# Reading the interface of a minibinder with a Pseudomonas DUF7683 protein

Our target was a DUF7683 domain-containing protein from Pseudomonas, or possibly one domain of it: MSFLIMGFEKGKDELVYEHEINLSVQDLMPVMKWSEITDCIGADFPISSAQAEEISDLALVSFPAGLNLYLSSCE

Our starting design was a minibinder of 73 residues: MIKFLTTKPVEDGKYRLDFGSSGLVVETPDKDEAVRIIRDNLSDLVSPEKLNKIIAKAIEAIEDGNEVRFRIQ

This is the structural model for those sequences.
Amino acid sequence: MSFLIMGFEKGKDELVYEHEINLSVQDLMPVMKWSEITDCIGADFPISSAQAEEISDLALVSFPAGLNLYLSSCE
Amino acid sequence: MIKFLTTKPVEDGKYRLDFGSSGLVVETPDKDEAVRIIRDNLSDLVSPEKLNKIIAKAIEAIEDGNEVRFRIQ
Repeated sequence: MSFLIMGFEKGKDELVYEHEINLSVQDLMPVMKWSEITDCIGADFPISSAQAEEISDLALVSFPAGLNLYLSSCE
Repeated sequence: MIKFLTTKPVEDGKYRLDFGSSGLVVETPDKDEAVRIIRDNLSDLVSPEKLNKIIAKAIEAIEDGNEVRFRIQ
């Protein structure tokens, strides 16, 4: 299972940024406040500015400013 | 064609269902109506098993006051 950050332009359903992050579900559970591993599947989750900063620091990846960011799981 | 469903809480205890590029946006204060709208719009696009999972996840998010997005395609 891998994770990626998707960035959408505000006011549009246009995906303009996509970057895989090298983090595990165990790394992400405290950030996303998931109670169970299965909580991460079946939906894409909006991430706040604070969550994005935490994920950026953990994954060592900078995300573009001004986008609506979502965290998605991949198989 | 519907590519996404976004469910999020809005003010006054309502739920916003946004079906993406189709421009369809519905707000309702009624959880049962929200479920019916999701089923009516997605039943022809996903398997019954996937539809049930989407609905279950959406209800959980609504009850928790969280936004989630589902990819339909």

The site centred on a stretch of the target from Met32 to Pro46, which wound through helix and loop and ended in a strand. It included the acidic Glu36, Asp39 and Asp44, the small Gly42 and Ala43, and the aromatic Trp34 and Phe45. The target's Met6, Phe8, Asp13, Tyr70 and Ser72 completed the surface.

The binder met it mainly with its second helix, its fourth strand and the loop between them. All the structures and changes in binding that follow came from computation, and none from measurement. Each step was compared with the best design up to then, which I call the working design.

## The second helix, the loop and the start of the strand

The first step put phenylalanine in place of Asn66, a binder loop residue with no steady contact with the target. Should this edit be adopted, the prediction ran, the target would be held more weakly. The variant could not be placed on the target with confidence, so the contacts offered no explanation. The starting design stayed.

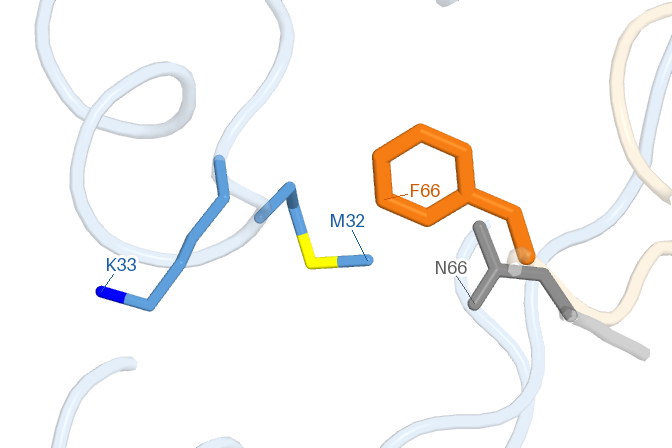
Phenylalanine (orange) in place of the binder's Asn66 (gray), with the target's Met32 and Lys33 in blue. Only one of the repeated predictions is pictured each time, with dashes for its possible hydrogen bonds; the discussion ignores those that don't recur across predictions.

Next came lysine in place of Asp64, on the binder's second helix, where the aspartate had no lasting partner on the target. When this edit was introduced, predicted binding improved greatly, and the variant became the working design. Lys64 formed salt bridges with the target's Glu36 and Asp39, and the likely reason for the gain was that a positive charge had replaced a negative one beside an acidic patch.

Other contacts shifted too. The binder's Lys57 gained a hydrogen bond to the backbone of target Thr38, and its Arg69 settled against target Phe8. Meanwhile, binder Ser21 and Arg69 let go of target Asp13, and binder Phe70 left target Gly42.

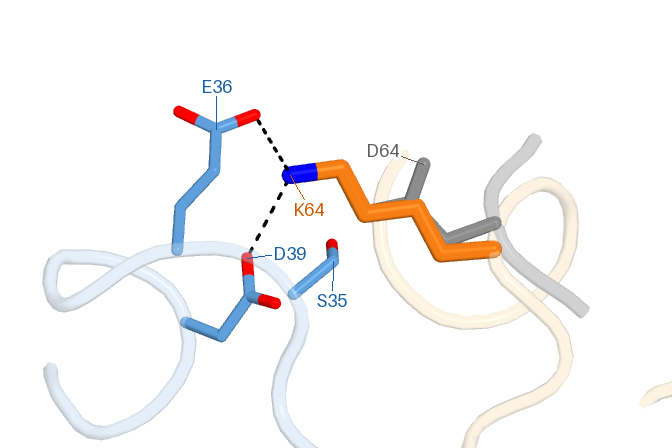
Lysine in place of Asp64, with the old binder laid onto the new pose and the target's Ser35, Glu36 and Asp39 drawn.

The third step put histidine in place of Val68, on the binder's fourth strand, where valine rested against the target's Ala43 and Phe45. Binding was expected to fall far below that of the working design, and valine was kept. No reliable pose emerged, though a larger, more polar ring may have suited this hydrophobic spot poorly.

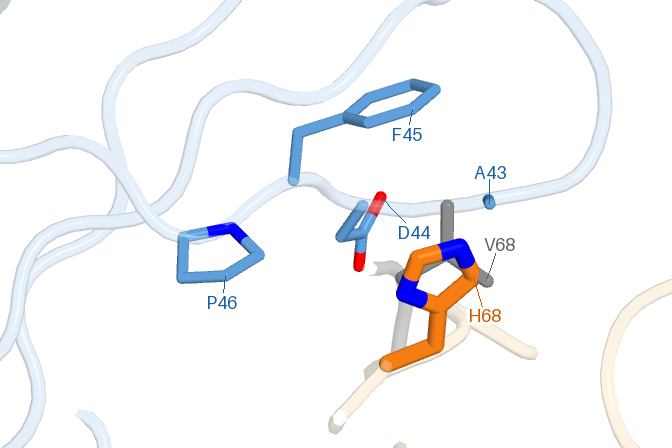
Histidine in place of Val68, beside the target's Ala43, Asp44, Phe45 and Pro46.

Then two helix edits came together, asparagine in place of Lys57 and phenylalanine in place of Lys64. Lys57 had hydrogen-bonded to the target's backbone at Thr38, Asp39 and Ile41 and leaned on its Ala43, while Lys64 had made the salt bridges we just saw. With this pair, the target was predicted to be held far more weakly, so both lysines stayed. The binder's position became uncertain. Removing two positive charges near an acidic surface was a plausible cause, but the step could not divide the cost between them.

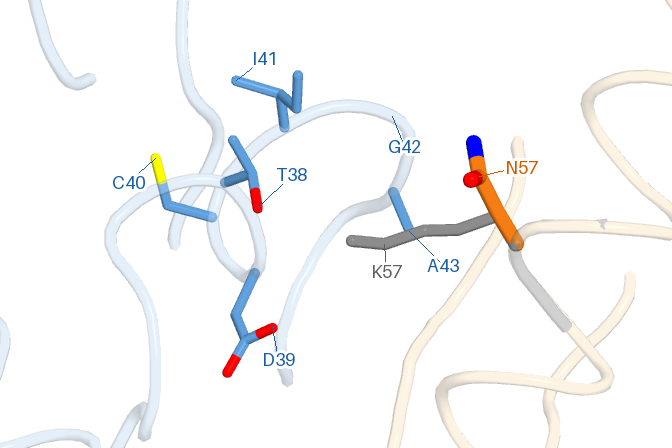
Asparagine in place of Lys57, laid onto the earlier pose beside the target's Thr38 through Ala43.

## The fourth strand and its neighbours

Now to isoleucine in place of the binder's Arg69. The arginine lay against the target's Phe8 and Tyr70, and its backbone hydrogen-bonded to that of target Asp44. When isoleucine went in, modelled binding weakened sharply, and the edit was dropped. The backbone bond survived, and isoleucine touched Asp44 and Tyr70, but the Phe8 contact was gone. Arginine's long chain and flat, charged tip probably suited the aromatic rings better than a short, branched group.

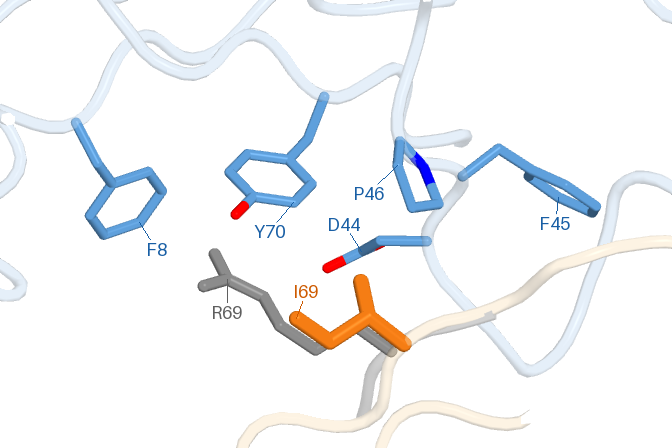
Isoleucine in place of Arg69, with target residues including Phe8, Asp44 and Tyr70.

The next step paired that same edit with isoleucine in place of the binder's Glu67, a loop residue resting on the target's Pro46. Binding was again expected to decrease greatly, and neither edit was kept. There was no trustworthy pose to inspect, but the edit at position 69 had been costly alone, so this told us little about position 67.

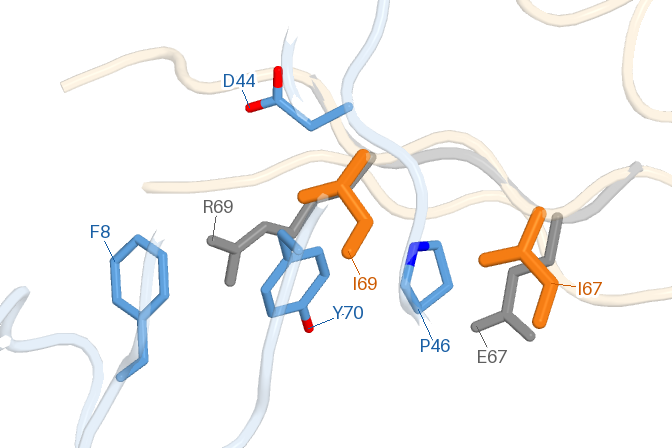
Isoleucines in place of Arg69 and Glu67, laid onto the earlier pose with the target's Phe8, Asp44, Pro46 and Tyr70.

Another pair put leucine in place of both Arg69, with its aromatic contacts, and Glu60, a binder helix residue close to the like charge of target Asp39. Should these be adopted, the computed hold on the target would be far weaker, so the working design stood. The pose was unresolved. Any relief of repulsion may have been outweighed by losing the arginine.

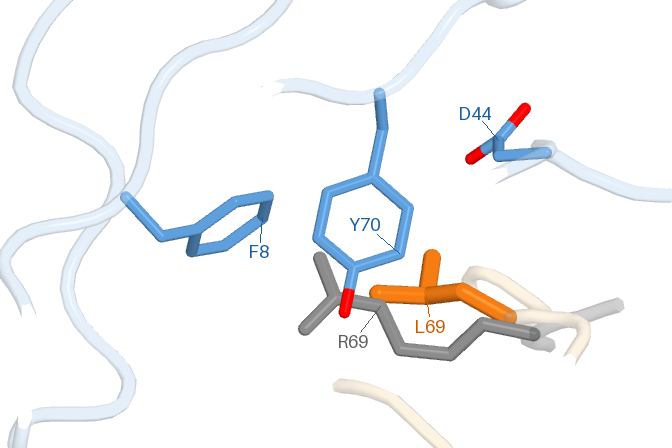
Leucine in place of Arg69, near the target's Phe8, Asp44 and Tyr70.

One position along the strand came isoleucine in place of Phe70, whose ring sat on the target's Ala43. When it was introduced, predicted binding dropped steeply, and phenylalanine stayed. Isoleucine only grazed the target's Gly42 and Ala43, and the binder's Arg71 lost contact with target Met6. Such small target residues probably needed a broad side chain to reach and cover them.

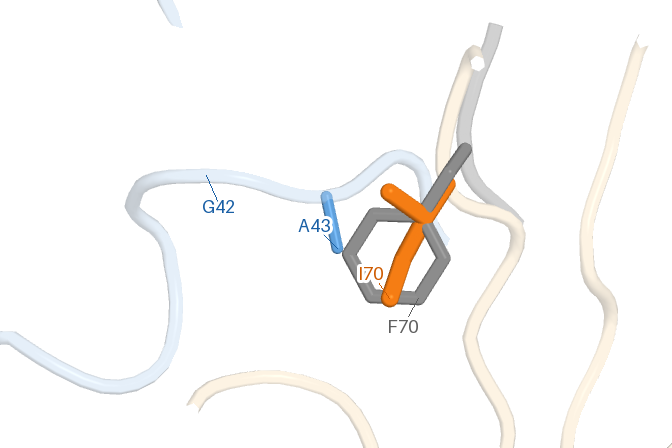
Isoleucine in place of Phe70, opposite the target's Gly42 and Ala43.

## The loop and the residues on either side

The ninth step combined serine in place of Glu60 with phenylalanine in place of Asn66. In the working design, Glu60 still sat near the target's Asp39, and Asn66 by now touched the target's Phe45. Once this variant was considered, binding was expected to increase, and it became the working design.

Ser60 made no steady contact, while Phe66 nestled against the target's Lys33, Trp34, Asp39 and Phe45. Less repulsion and wider packing could both have helped. Remember that the same phenylalanine had fared worse in the starting design. Its value apparently depended on its company, whether Lys64, Ser60 or both.

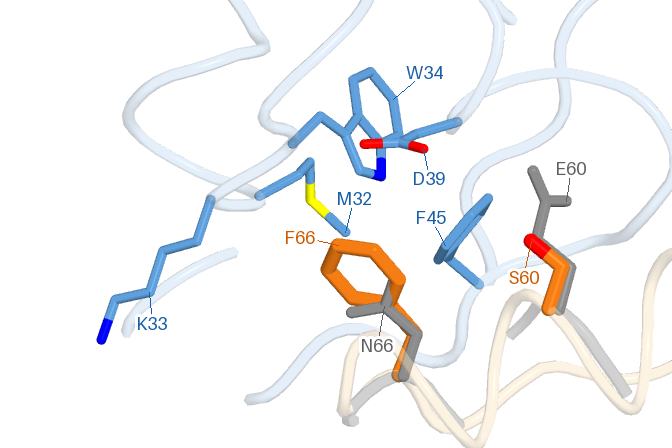
Phenylalanine in place of Asn66 and serine in place of Glu60, with the target's Met32, Lys33, Trp34, Asp39 and Phe45.

Then came tyrosine in place of Glu67 and valine in place of Arg71. The glutamate had touched the target's Pro46, while the arginine had lain on target Met6 and made a salt bridge with target Asp44. The prediction was that the target would be held much more weakly, and both edits were set aside. With no dependable pose, the contacts could not tell us which mattered.

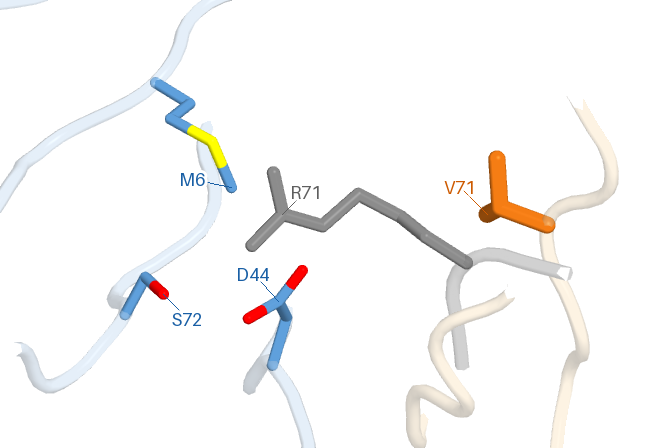
Valine in place of Arg71, laid onto the earlier pose near the target's Met6, Asp44 and Ser72.

The following step put leucine in place of Phe4, on the binder's first strand, and glycine in place of Arg69. Both old side chains touched the target's Phe8, with Phe4 also reaching target Asp13 and Arg69 hydrogen-bonding to target Tyr70. When the pair went in, computed binding was greatly weakened, and neither was retained. The placement was unreliable, but glycine could hardly have replaced arginine's packing, and it may also have loosened the strand. Leucine's share remained unknown.

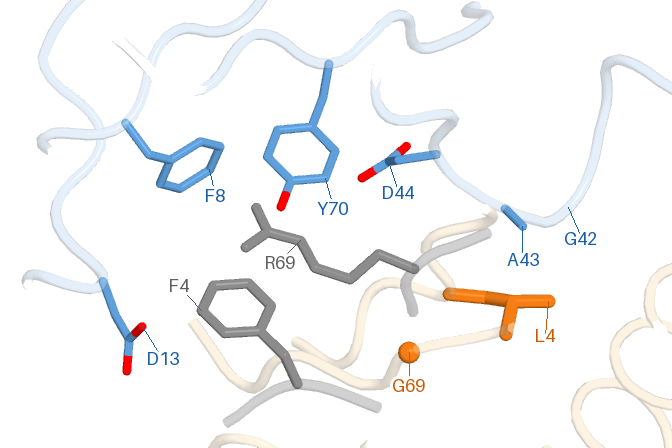
Glycine in place of Arg69 and leucine in place of Phe4, laid onto the earlier pose with target residues including Phe8, Asp13, Asp44 and Tyr70.

What about arginine in place of Glu67, the binder's contact with target Pro46? For this variant, binding was expected to decrease greatly, so glutamate remained. Arginine still rested on Pro46, and the contacts did not explain the loss. Adding positive charge was evidently no general recipe, even at a site with several acidic residues.

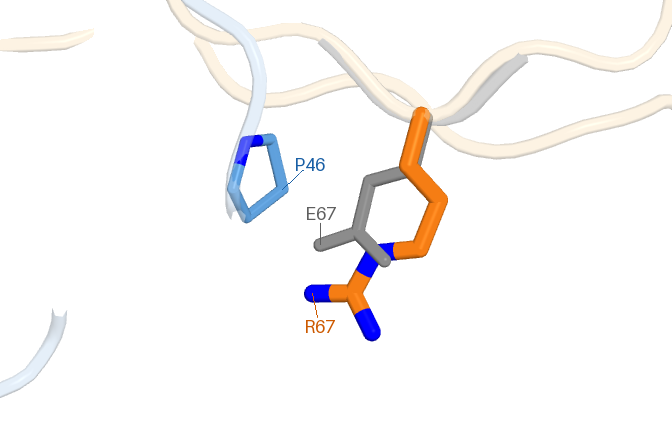
Arginine in place of Glu67, beside the target's Pro46.

## The helix and the edges of the interface

Back on the helix, the next edit was tryptophan in place of Lys57, which bonded to the target's backbone at Thr38, Asp39 and Ile41. Should it be adopted, the target was predicted to be held far more weakly, and it was passed over. Tryptophan lay against the target's Asp39, Gly42 and Ala43 but made none of those hydrogen bonds. Bulk apparently could not substitute for a charged amino group among backbone carbonyls.

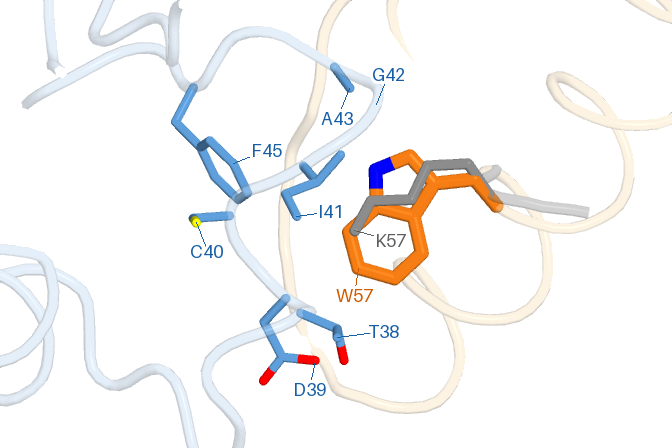
Tryptophan in place of Lys57, with the target's Thr38 through Ala43 and Phe45.

Asparagine in place of the same Lys57 followed, this time alone. When it was introduced, predicted binding weakened, and lysine was kept again. Asparagine merely brushed the target's Ile41 and Gly42, probably being too short to make the lysine's bonds. The loss was milder than with tryptophan, perhaps because a small residue was easier to accommodate.

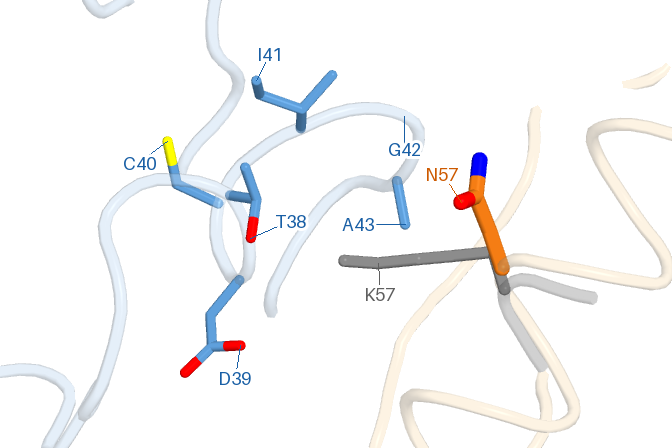
Asparagine in place of Lys57, facing the target's Thr38 through Ala43.

Over on the strand came leucine in place of Arg71, the partner of the target's Met6 and Asp44. Once this variant was considered, binding was expected to stay about level, and the working design was left as it was. Leucine had no steady contact, while the binder's Lys3 gained a hydrogen bond to the backbone of target Asp13. Either the arginine's salt bridge was worth little or the new bond compensated. This cast some suspicion on the tyrosine at binder position 67 in the earlier pair, although valine need not behave like leucine.

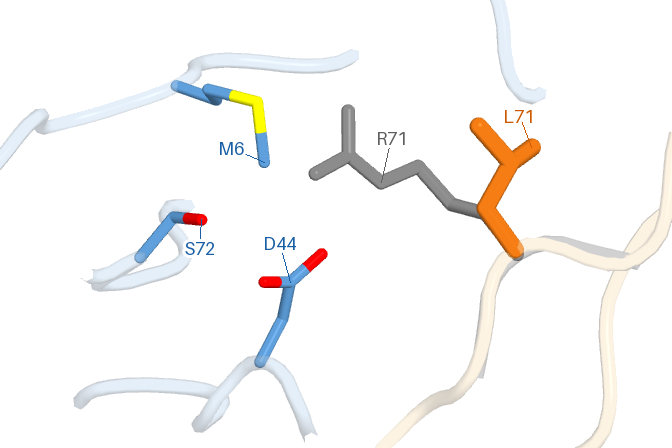
Leucine in place of Arg71, near the target's Met6, Asp44 and Ser72.

In the loop, a further step put valine in place of Phe66, whose ring touched the target's Lys33, Trp34, Asp39 and Phe45. With valine, the modelled hold on the target was far weaker, and phenylalanine stayed. Only the Phe45 contact survived. This single edit suggested that hydrophobic character alone was not enough, and that the ring's reach mattered.

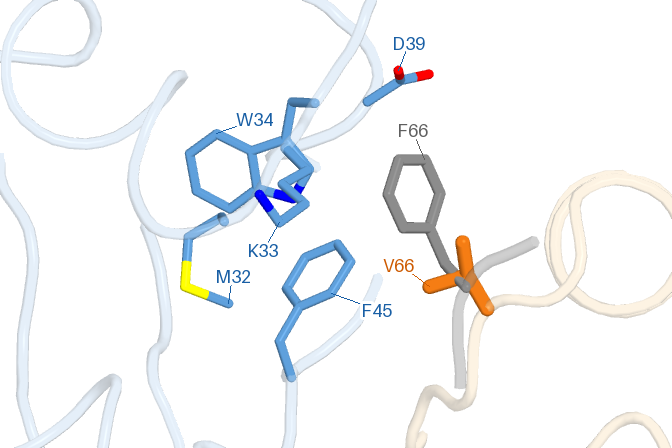
Valine in place of Phe66, with the target's Met32, Lys33, Trp34, Asp39 and Phe45.

## The interface as a whole

The best design overall carried serine in place of Glu60, lysine in place of Asp64 and phenylalanine in place of Asn66. It was predicted to bind far better than the start, with a confidently modelled interface.

Its sequence was: MIKFLTTKPVEDGKYRLDFGSSGLVVETPDKDEAVRIIRDNLSDLVSPEKLNKIIAKAISAIEKGFEVRFRIQ

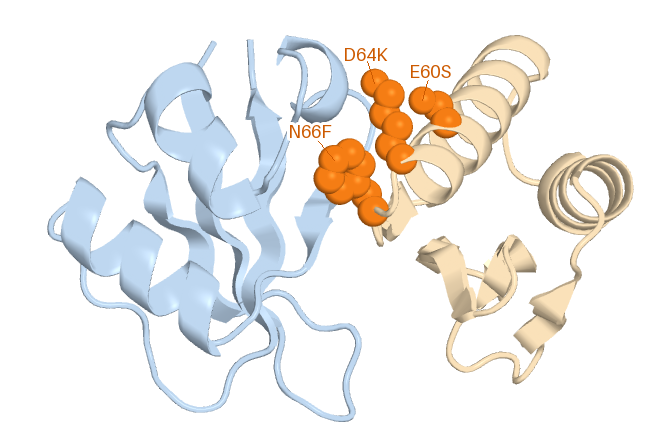
The whole final complex, with the target pale blue, the binder pale orange and the side chains that differ from the start as orange spheres.

So what did this target want? On the binder's helix, the predictions favored lysine at 64, facing the target's Glu36 and Asp39, and lysine at 57, reaching the target's backbone. With Lys64 and a small, neutral residue at binder position 60, they favored an aromatic ring at 66, spanning the target's Trp34 and Phe45.

Along the binder's strand, they favored a compact hydrophobic residue at 68, arginine at 69 against the target's Phe8 and Tyr70, and a broad ring at 70 over the target's Ala43. Glutamate remained the preferred residue at binder position 67, for unclear reasons, while 71 tolerated leucine.

The things to avoid, by these predictions, were negative charge facing the target's acidic patch, shorter side chains at binder positions 57, 66, 69 and 70, bulky rings at 57 or 68, and a reversal of charge at 67.